# Reading a nanobody interface with an AMIN domain

The target is an AMIN domain-containing protein from Sulfurospirillum, possibly just one domain of it: MEGNTFKLIDDLSFYINQNEITIFTKDTKVRDFLIADPYKVVVDFKKVNSYATRTLDFKKAPFVSATLGDHDDFYRIAILLDGHYRYDIEAFKGGYIIKLK

The starting binder is a 124-residue nanobody: QVQLQESGGGLVQPGGSLRLSCAASGRTFSIAGEGWFRQAPGKGREFVASIFWRVDFTDYTDSVKGRFTISRDNAKNTMYLQMNNLKPEDTATYYCARARRVRDIGNPDGENHWGQGTQVTVSS

Structure prediction before any mutation:
């Protein structure tokens, strides 16, 4: 496998290129933030369905894994990082691009 | 240097079907994906469909959902747009585009390589 692409569920996939990870989604982002211990970039989306908790291992430094968590009014994608980074996030036609700094 | 050539346009009655092709030739760079855009006379170029072929993710403008299907044949280096149940409002020149960067896919103002266009006319 060219190990840069990862599918979590239908219509929710990831592409990793160096220090960038792209979230391919048709859903609208509500918020994003960084948490510590361990370091994660968290992105919340408007909920259109109910989702089971799922985890996808990237093994593509600096990106370790992504976990989908279902909440009452949103679902959450938590991207586990291998260390402490700042980040930028931008929208594009296919979803969102996160660039670590 | 990539060169893109659309084909498969034409005149069709409402409810009919057409299949557009976008063949790429020449020296190519790594690309992130491809898309179809259309432009009616006196209007700006608008997004129709995109495919992010590394992840096989597709997106469509609302007015064509359920009627149009974008696909790709990697062996032929050719992208397709199957257009079913065509309507007069689909009348336009259709352009294919290739983007090197993910951020440019589906963006008419992005750093795209553009084809020459093919005319689709839907008339009763």
């Amino acid at each position: 496998m060219e190990g840069n692409t990862f599918k979590l569920i239908d219509d929710l996939s990831f592409y990793i290129n160096q220090n960038e990870i792209t979230i391919f989604t048709k859903d609208t982002k509500v918020r994003d933030f960084l948490i510590a211990d361990p370091y994660k970039v968290v992105v919340d989306f408007k909920k259109v369905n109910s989702y089971a908790t799922r985890t996808l291992d990237f093994k593509k430094a600096p990106f370790v894994s992504a976990t989908l968590g279902d909440h009452d009014d949103f679902y959450r994608i938590a991207i586990l990082l291998d260390g402490h980074y700042r980040y930028d996030i931008e929208a594009f036609k296919g979803g969102y691009i996160i660039k670590l700094k | 240097q990539v060169q893109l050539q659309e084909s498969g346009g034409g005149l069709v009655q409402p409810g009919g079907s057409l299949r557009l092709s976008c063949a790429a030739s020449g020296r190519t760079f790594s690309i992130a994906g491809e898309g179809w855009f259309r432009q009616a006379p006196g209007k700006g170029r608008e997004f129709v469909a995109s495919i992010f072929w590394r992840v096989d993710f597709t997106d469509y403008t609302d007015s064509v959902k359920g009627r149009f299907t974008i696909s790709r044949d990697n062996a032929k280096n050719t992208m397709y747009l199957q257009m079913n149940n065509l309507k007069p409002e689909d009348t336009a020149t259709y352009y294919c585009a290739r983007a090197r960067r993910v951020r440019d896919i589906g963006n008419p103002d992005g750093e795209n390589h553009w084809g020459q266009g093919t005319q689709v006319t839907v008339s009763s």

The site lies largely on the target's strands, where Tyr15, Phe24 and Ile97 offer hydrophobic surface and Glu20 and Glu90 supply negative charge. Neighboring target loops add Lys26, Phe92, Lys93 and Gly94. The nanobody approaches mainly through its CDR2 and CDR3 loops. Numbering is sequential along each chain, with no antibody scheme.

Every structure and outcome here is a model's prediction, not an experimental measurement. Each variant is built on the current lead and compared with it, beginning with the starting design.

## 1. F52Y + I105Q + G106L

Phe52 in CDR2 rests against the target's Phe24, Phe92 and Gly94, while CDR3's Ile105 and Gly106 only graze target Lys93. Predicted binding is reduced. The variant has no reliable pose, so burying a new hydroxyl at position 52 is only one possible cause.

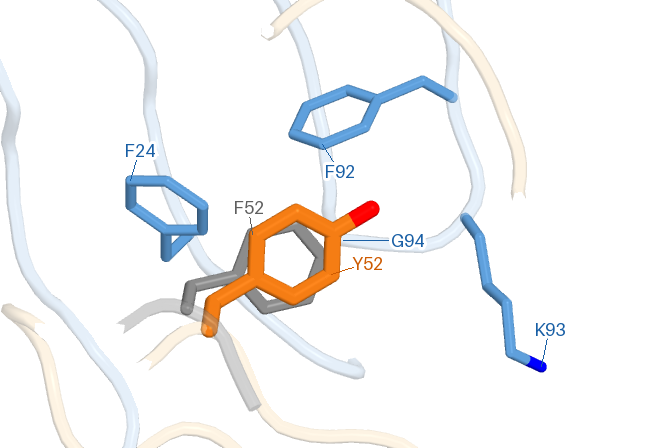
F52Y near target Phe24, Phe92, Lys93 and Gly94, with the old side chain gray, the new one orange and target residues blue. Dashes in these pictures mark polar contacts in a single prediction; the text goes by what most predictions agree on, which may be fewer bonds.

## 2. F52R + V55T + V102A

Alongside Phe52, this variant changes Val55, which contacts target Thr5, Ser13 and Phe24, and Val102, which contacts target Tyr15, Thr22, Phe92 and Ile97. Predicted affinity is far lower, and the model cannot place the binder confidently. Making three hydrophobic contact residues charged, polar or smaller probably sacrifices too much packing.

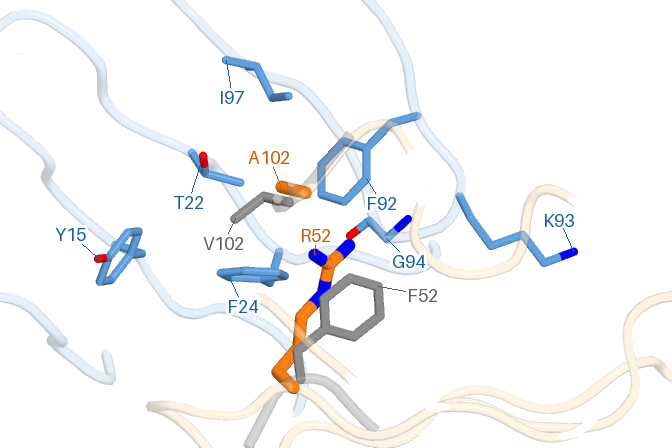
F52R and V102A laid onto the lead's pose, near target Tyr15, Phe24, Phe92 and Ile97.

## 3. F29S

Phe29 sits in CDR1 and makes no consistent contact with the target. The variant scores below the lead, with an uncertain pose. Contacts do not explain this, though the ring may support the nanobody's own loop structure.

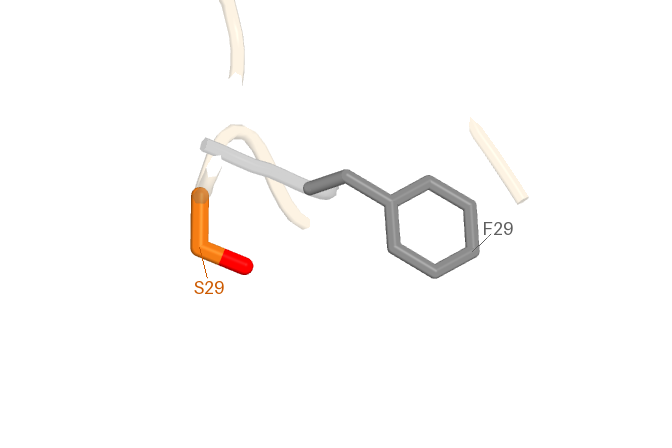
F29S laid onto the lead's pose, with no target residue close enough to draw.

## 4. R54H + V55D + F57M

In CDR2, Arg54 leans on target Tyr15, Val55 reaches target Phe24, and Phe57 lies along target Phe24, Thr25, Lys26 and Gly94. This is a much poorer predicted binder, and no dependable pose emerges. Aspartate beside a hydrophobic surface and the loss of a ring are both plausible costs.

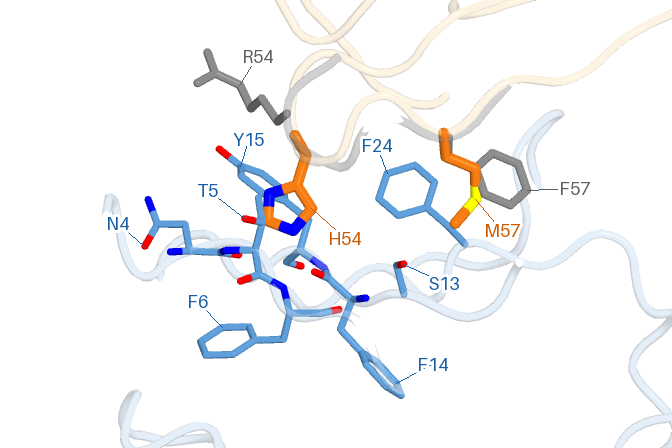
F57M and R54H laid onto the lead's pose, near target Thr5, Ser13, Tyr15 and Phe24.

## 5. R103Y

Arg103 in CDR3 forms salt bridges with the target's Glu20 and Glu90. With tyrosine there, predicted affinity is lower and the binder's placement becomes uncertain. A neutral ring cannot replace those charge pairs, which likely explains the drop.

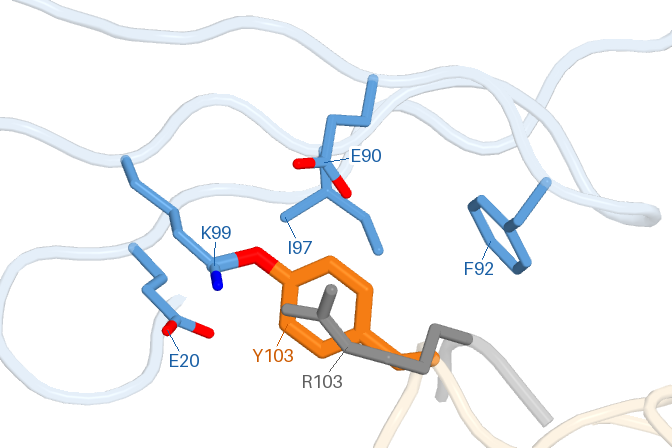
R103Y near target Glu20, Glu90, Phe92 and Ile97.

## 6. F52V + V102L + G106W

The binder's Phe52 and Val102 both touch target Phe92, and its Gly106 brushes target Lys93. Predicted binding is reduced, without a trustworthy pose. All three replacements are hydrophobic, which suggests that shape matters as well, but their effects cannot be separated.

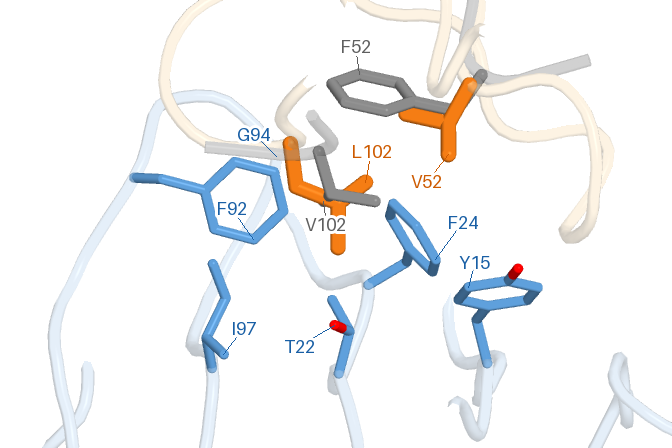
V102L and F52V laid onto the lead's pose, near target Tyr15, Phe24, Phe92 and Ile97.

## 7. R54E + F57W + V102I

Arg54 contacts target Tyr15, Phe57 covers the target's Phe24 to Lys26 stretch and Gly94, and Val102 sits among target Tyr15, Thr22, Phe92 and Ile97. Predicted binding is improved, and all three substitutions carry forward into a new lead.

Glu54 stays against Tyr15 and adds a backbone hydrogen bond with target Thr5. Trp57 trades Gly94 for target Asp11, Ile102 keeps the valine's partners except Thr22, and the binder's Asp59 now meets target Lys93. Larger side chains may fill the surface better, though no single substitution can take the credit here.

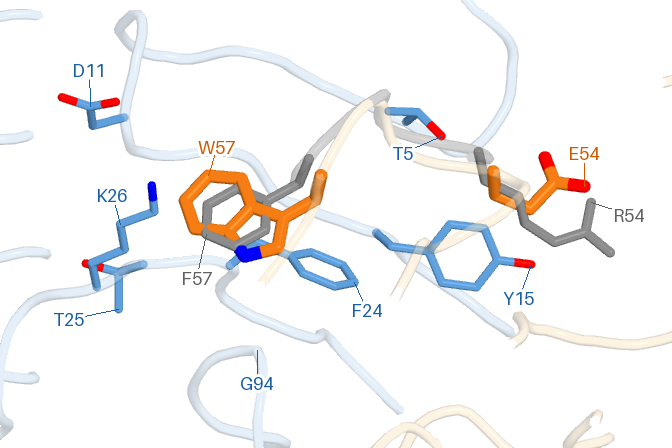
F57W and R54E near target Thr5, Asp11, Tyr15, Phe24 and Lys26.

## 8. S50L

Ser50 in CDR2 makes only glancing contact with target Lys93. Predicted binding is essentially unchanged, so the lead keeps its serine. Leu50 does settle against Lys93, but the binder's Asp59 shifts from that lysine to target Lys26, perhaps offsetting the gain.

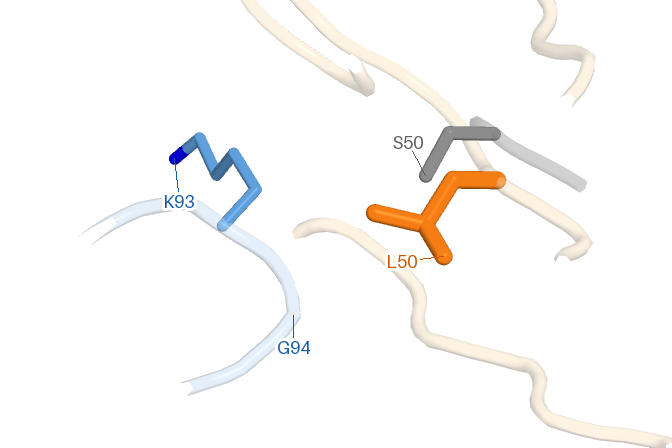
S50L near target Lys93 and Gly94.

## 9. D56G + W57F + R103K

The binder's Asp56 has no lasting target contact, Trp57 spans target Asp11 and Phe24 to Lys26, and Arg103 pairs with target Glu20 and Glu90. The result is a poorer predicted binder.

Gly56 is also out of contact, Phe57 swaps Asp11 for target Gly94, and Lys103 only skims target Glu90, Phe92 and Ile97. The binder's Glu54 loses its bond to target Thr5, and Asp59 leaves target Lys93. Lysine seems not to reproduce arginine's salt bridges, although the smaller ring may also be responsible.

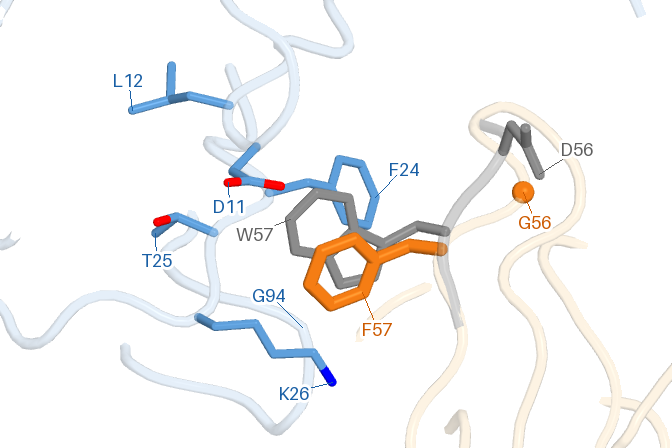
W57F and D56G near target Asp11, Phe24, Thr25 and Lys26.

## 10. V55W

In the current lead, Val55 nestles among the target's Thr5, Tyr15 and Phe24. Tryptophan scores far below it and leaves the pose unresolved. The space probably suits a compact side chain and cannot accommodate an indole.

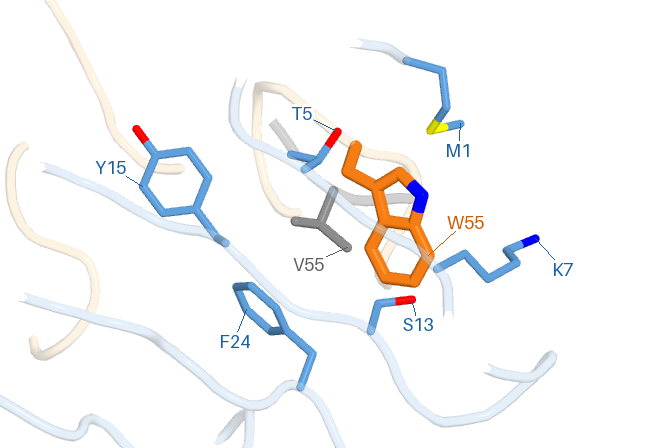
V55W near target Thr5, Ser13, Tyr15 and Phe24.

## 11. I105E

Ile105 in CDR3 lies just within reach of target Lys93. Predicted affinity is much lower, and the model finds no convincing arrangement. Glutamate could in principle pair with the lysine, but the cost of bringing a charge near target Phe92 may outweigh that.

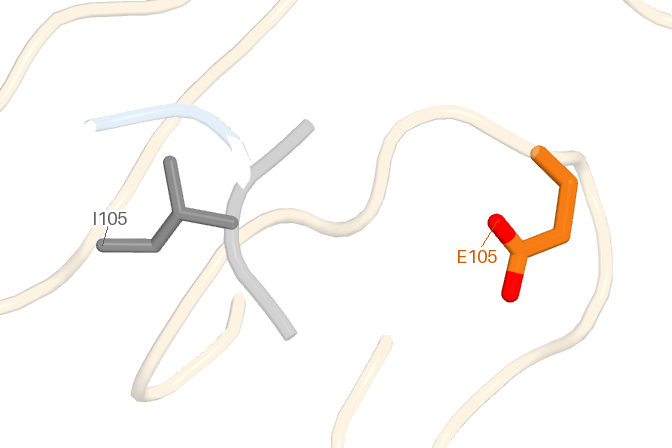
I105E laid onto the lead's pose, with no target residue close enough to draw.

## 12. I105Y

The same Ile105, with its light touch on target Lys93, now becomes tyrosine. Predicted binding is greatly improved, and this variant becomes the current lead.

Tyr105 lies against the target's Phe92, Lys93 and Gly94, while the binder's Phe52 gives up Phe92 and Gly94 for target Tyr15. A broad, flat ring likely covers this loop in a way that isoleucine cannot.

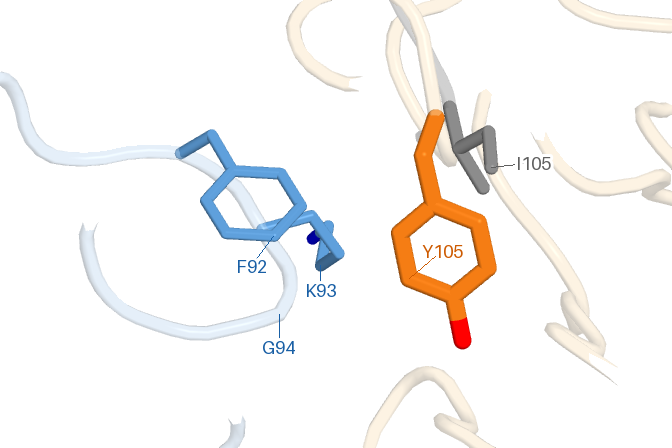
I105Y near target Phe92, Lys93 and Gly94.

## 13. E54F + W57F + Y105V

Glu54 rests on target Tyr15, Trp57 on target Asp11 and Phe24 to Lys26, and Tyr105 on the target's Phe92 loop. The variant scores far below the lead.

Phe54 keeps Tyr15 and makes a backbone hydrogen bond with target Thr5, but Phe57 loses Asp11 and Val105 scarcely reaches Lys93. The binder's Phe52 returns to its earlier partners, and Asp59 loses both its salt bridge with target Lys26 and its Lys93 contact. Shrinking two large aromatics is the likeliest cost.

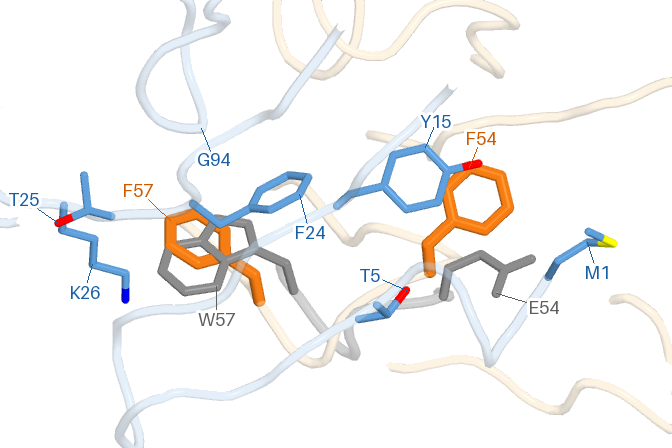
W57F and E54F near target Thr5, Tyr15, Phe24 and Lys26.

## 14. I31T

Ile31 in CDR1 sits against target Tyr15. Predicted affinity is higher with threonine, which is carried forward. Thr31 itself has no stable target contact, but the binder's Glu54 gains a hydrogen bond to Tyr15. The smaller residue may leave room for that polar pairing.

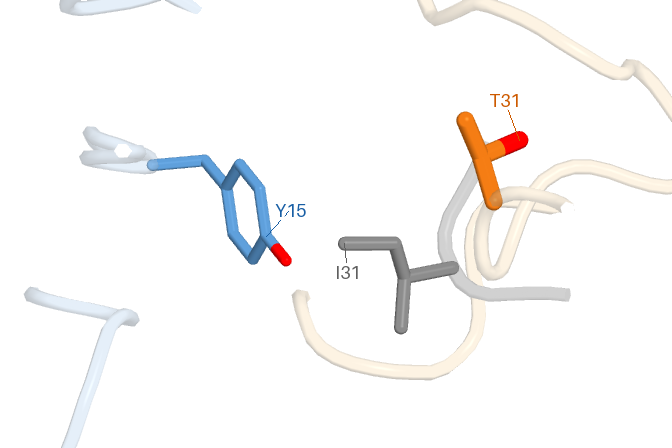
I31T near target Tyr15.

## 15. W57F

Trp57, touching target Asp11, Phe24, Thr25 and Lys26, is now the only residue changed. Predicted binding is sharply reduced.

Phe57 again exchanges Asp11 for target Gly94. The binder's Asp59 moves its salt bridge from target Lys26 to Lys93, and Val55 picks up target Ser13. This isolates the value of tryptophan, whose larger ring probably both extends the interface and helps position its neighbors.

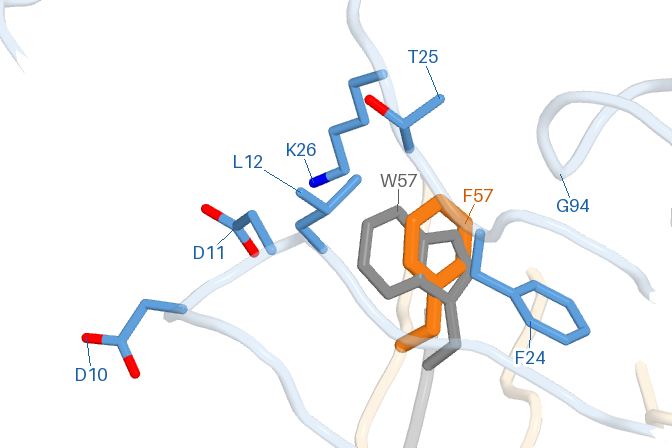
W57F near target Asp11, Phe24, Thr25, Lys26 and Gly94.

## 16. Y105M

Tyr105 covers the target's Phe92, Lys93 and Gly94. Methionine makes a far poorer predicted binder.

Met105 contacts target Phe24 and Phe92, leaving Lys93 and Gly94. The binder's Val55, Trp57 and Ile102 gain contacts, but Asp59 loses both target lysines. A flexible hydrophobic chain apparently cannot hold the loop as the ring does.

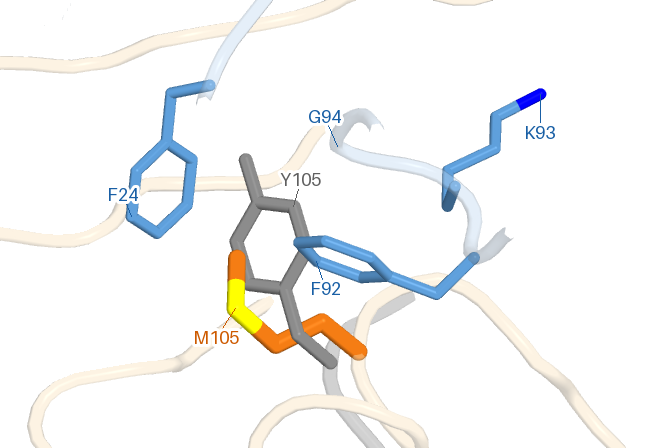
Y105M near target Phe24, Phe92, Lys93 and Gly94.

## What this target wants

The best design is variant 14, which carries I31T + R54E + F57W + V102I + I105Y. It has a confidently modelled interface and is a far better predicted binder than the start: QVQLQESGGGLVQPGGSLRLSCAASGRTFSTAGEGWFRQAPGKGREFVASIFWEVDWTDYTDSVKGRFTISRDNAKNTMYLQMNNLKPEDTATYYCARARRIRDYGNPDGENHWGQGTQVTVSS

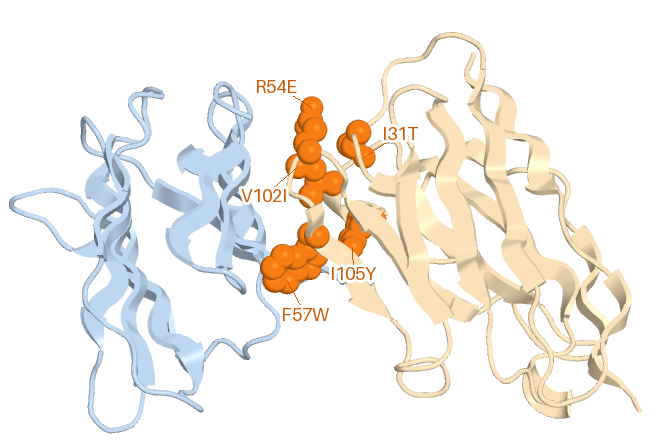
The final complex, with the target pale blue, the binder pale orange and the side chains that differ from the start as orange spheres.

The predictions favor large aromatics at two binder positions: tryptophan at 57, spanning target Asp11 and Phe24 to Lys26, and tyrosine at 105, covering target Phe92 to Gly94. The binder's Phe52, Val55 and Ile102 supply hydrophobic packing around target Tyr15, Phe24, Phe92 and Ile97, though positions 52 and 102 were only changed in combinations.

Polar contacts complete the modelled interface. The binder's Arg103 pairs with target Glu90, and its Asp59 pairs with target Lys26, which also forms a backbone hydrogen bond with binder Thr58. Glu54 hydrogen-bonds to target Tyr15 once position 31 is threonine, and framework Phe47 rests on target Lys93.

The predictions argue against a bulky ring at binder position 55, a smaller ring at 57, glutamate or methionine at 105, and giving up Arg103. They also favor keeping Phe29, even though it makes no consistent contact with the target.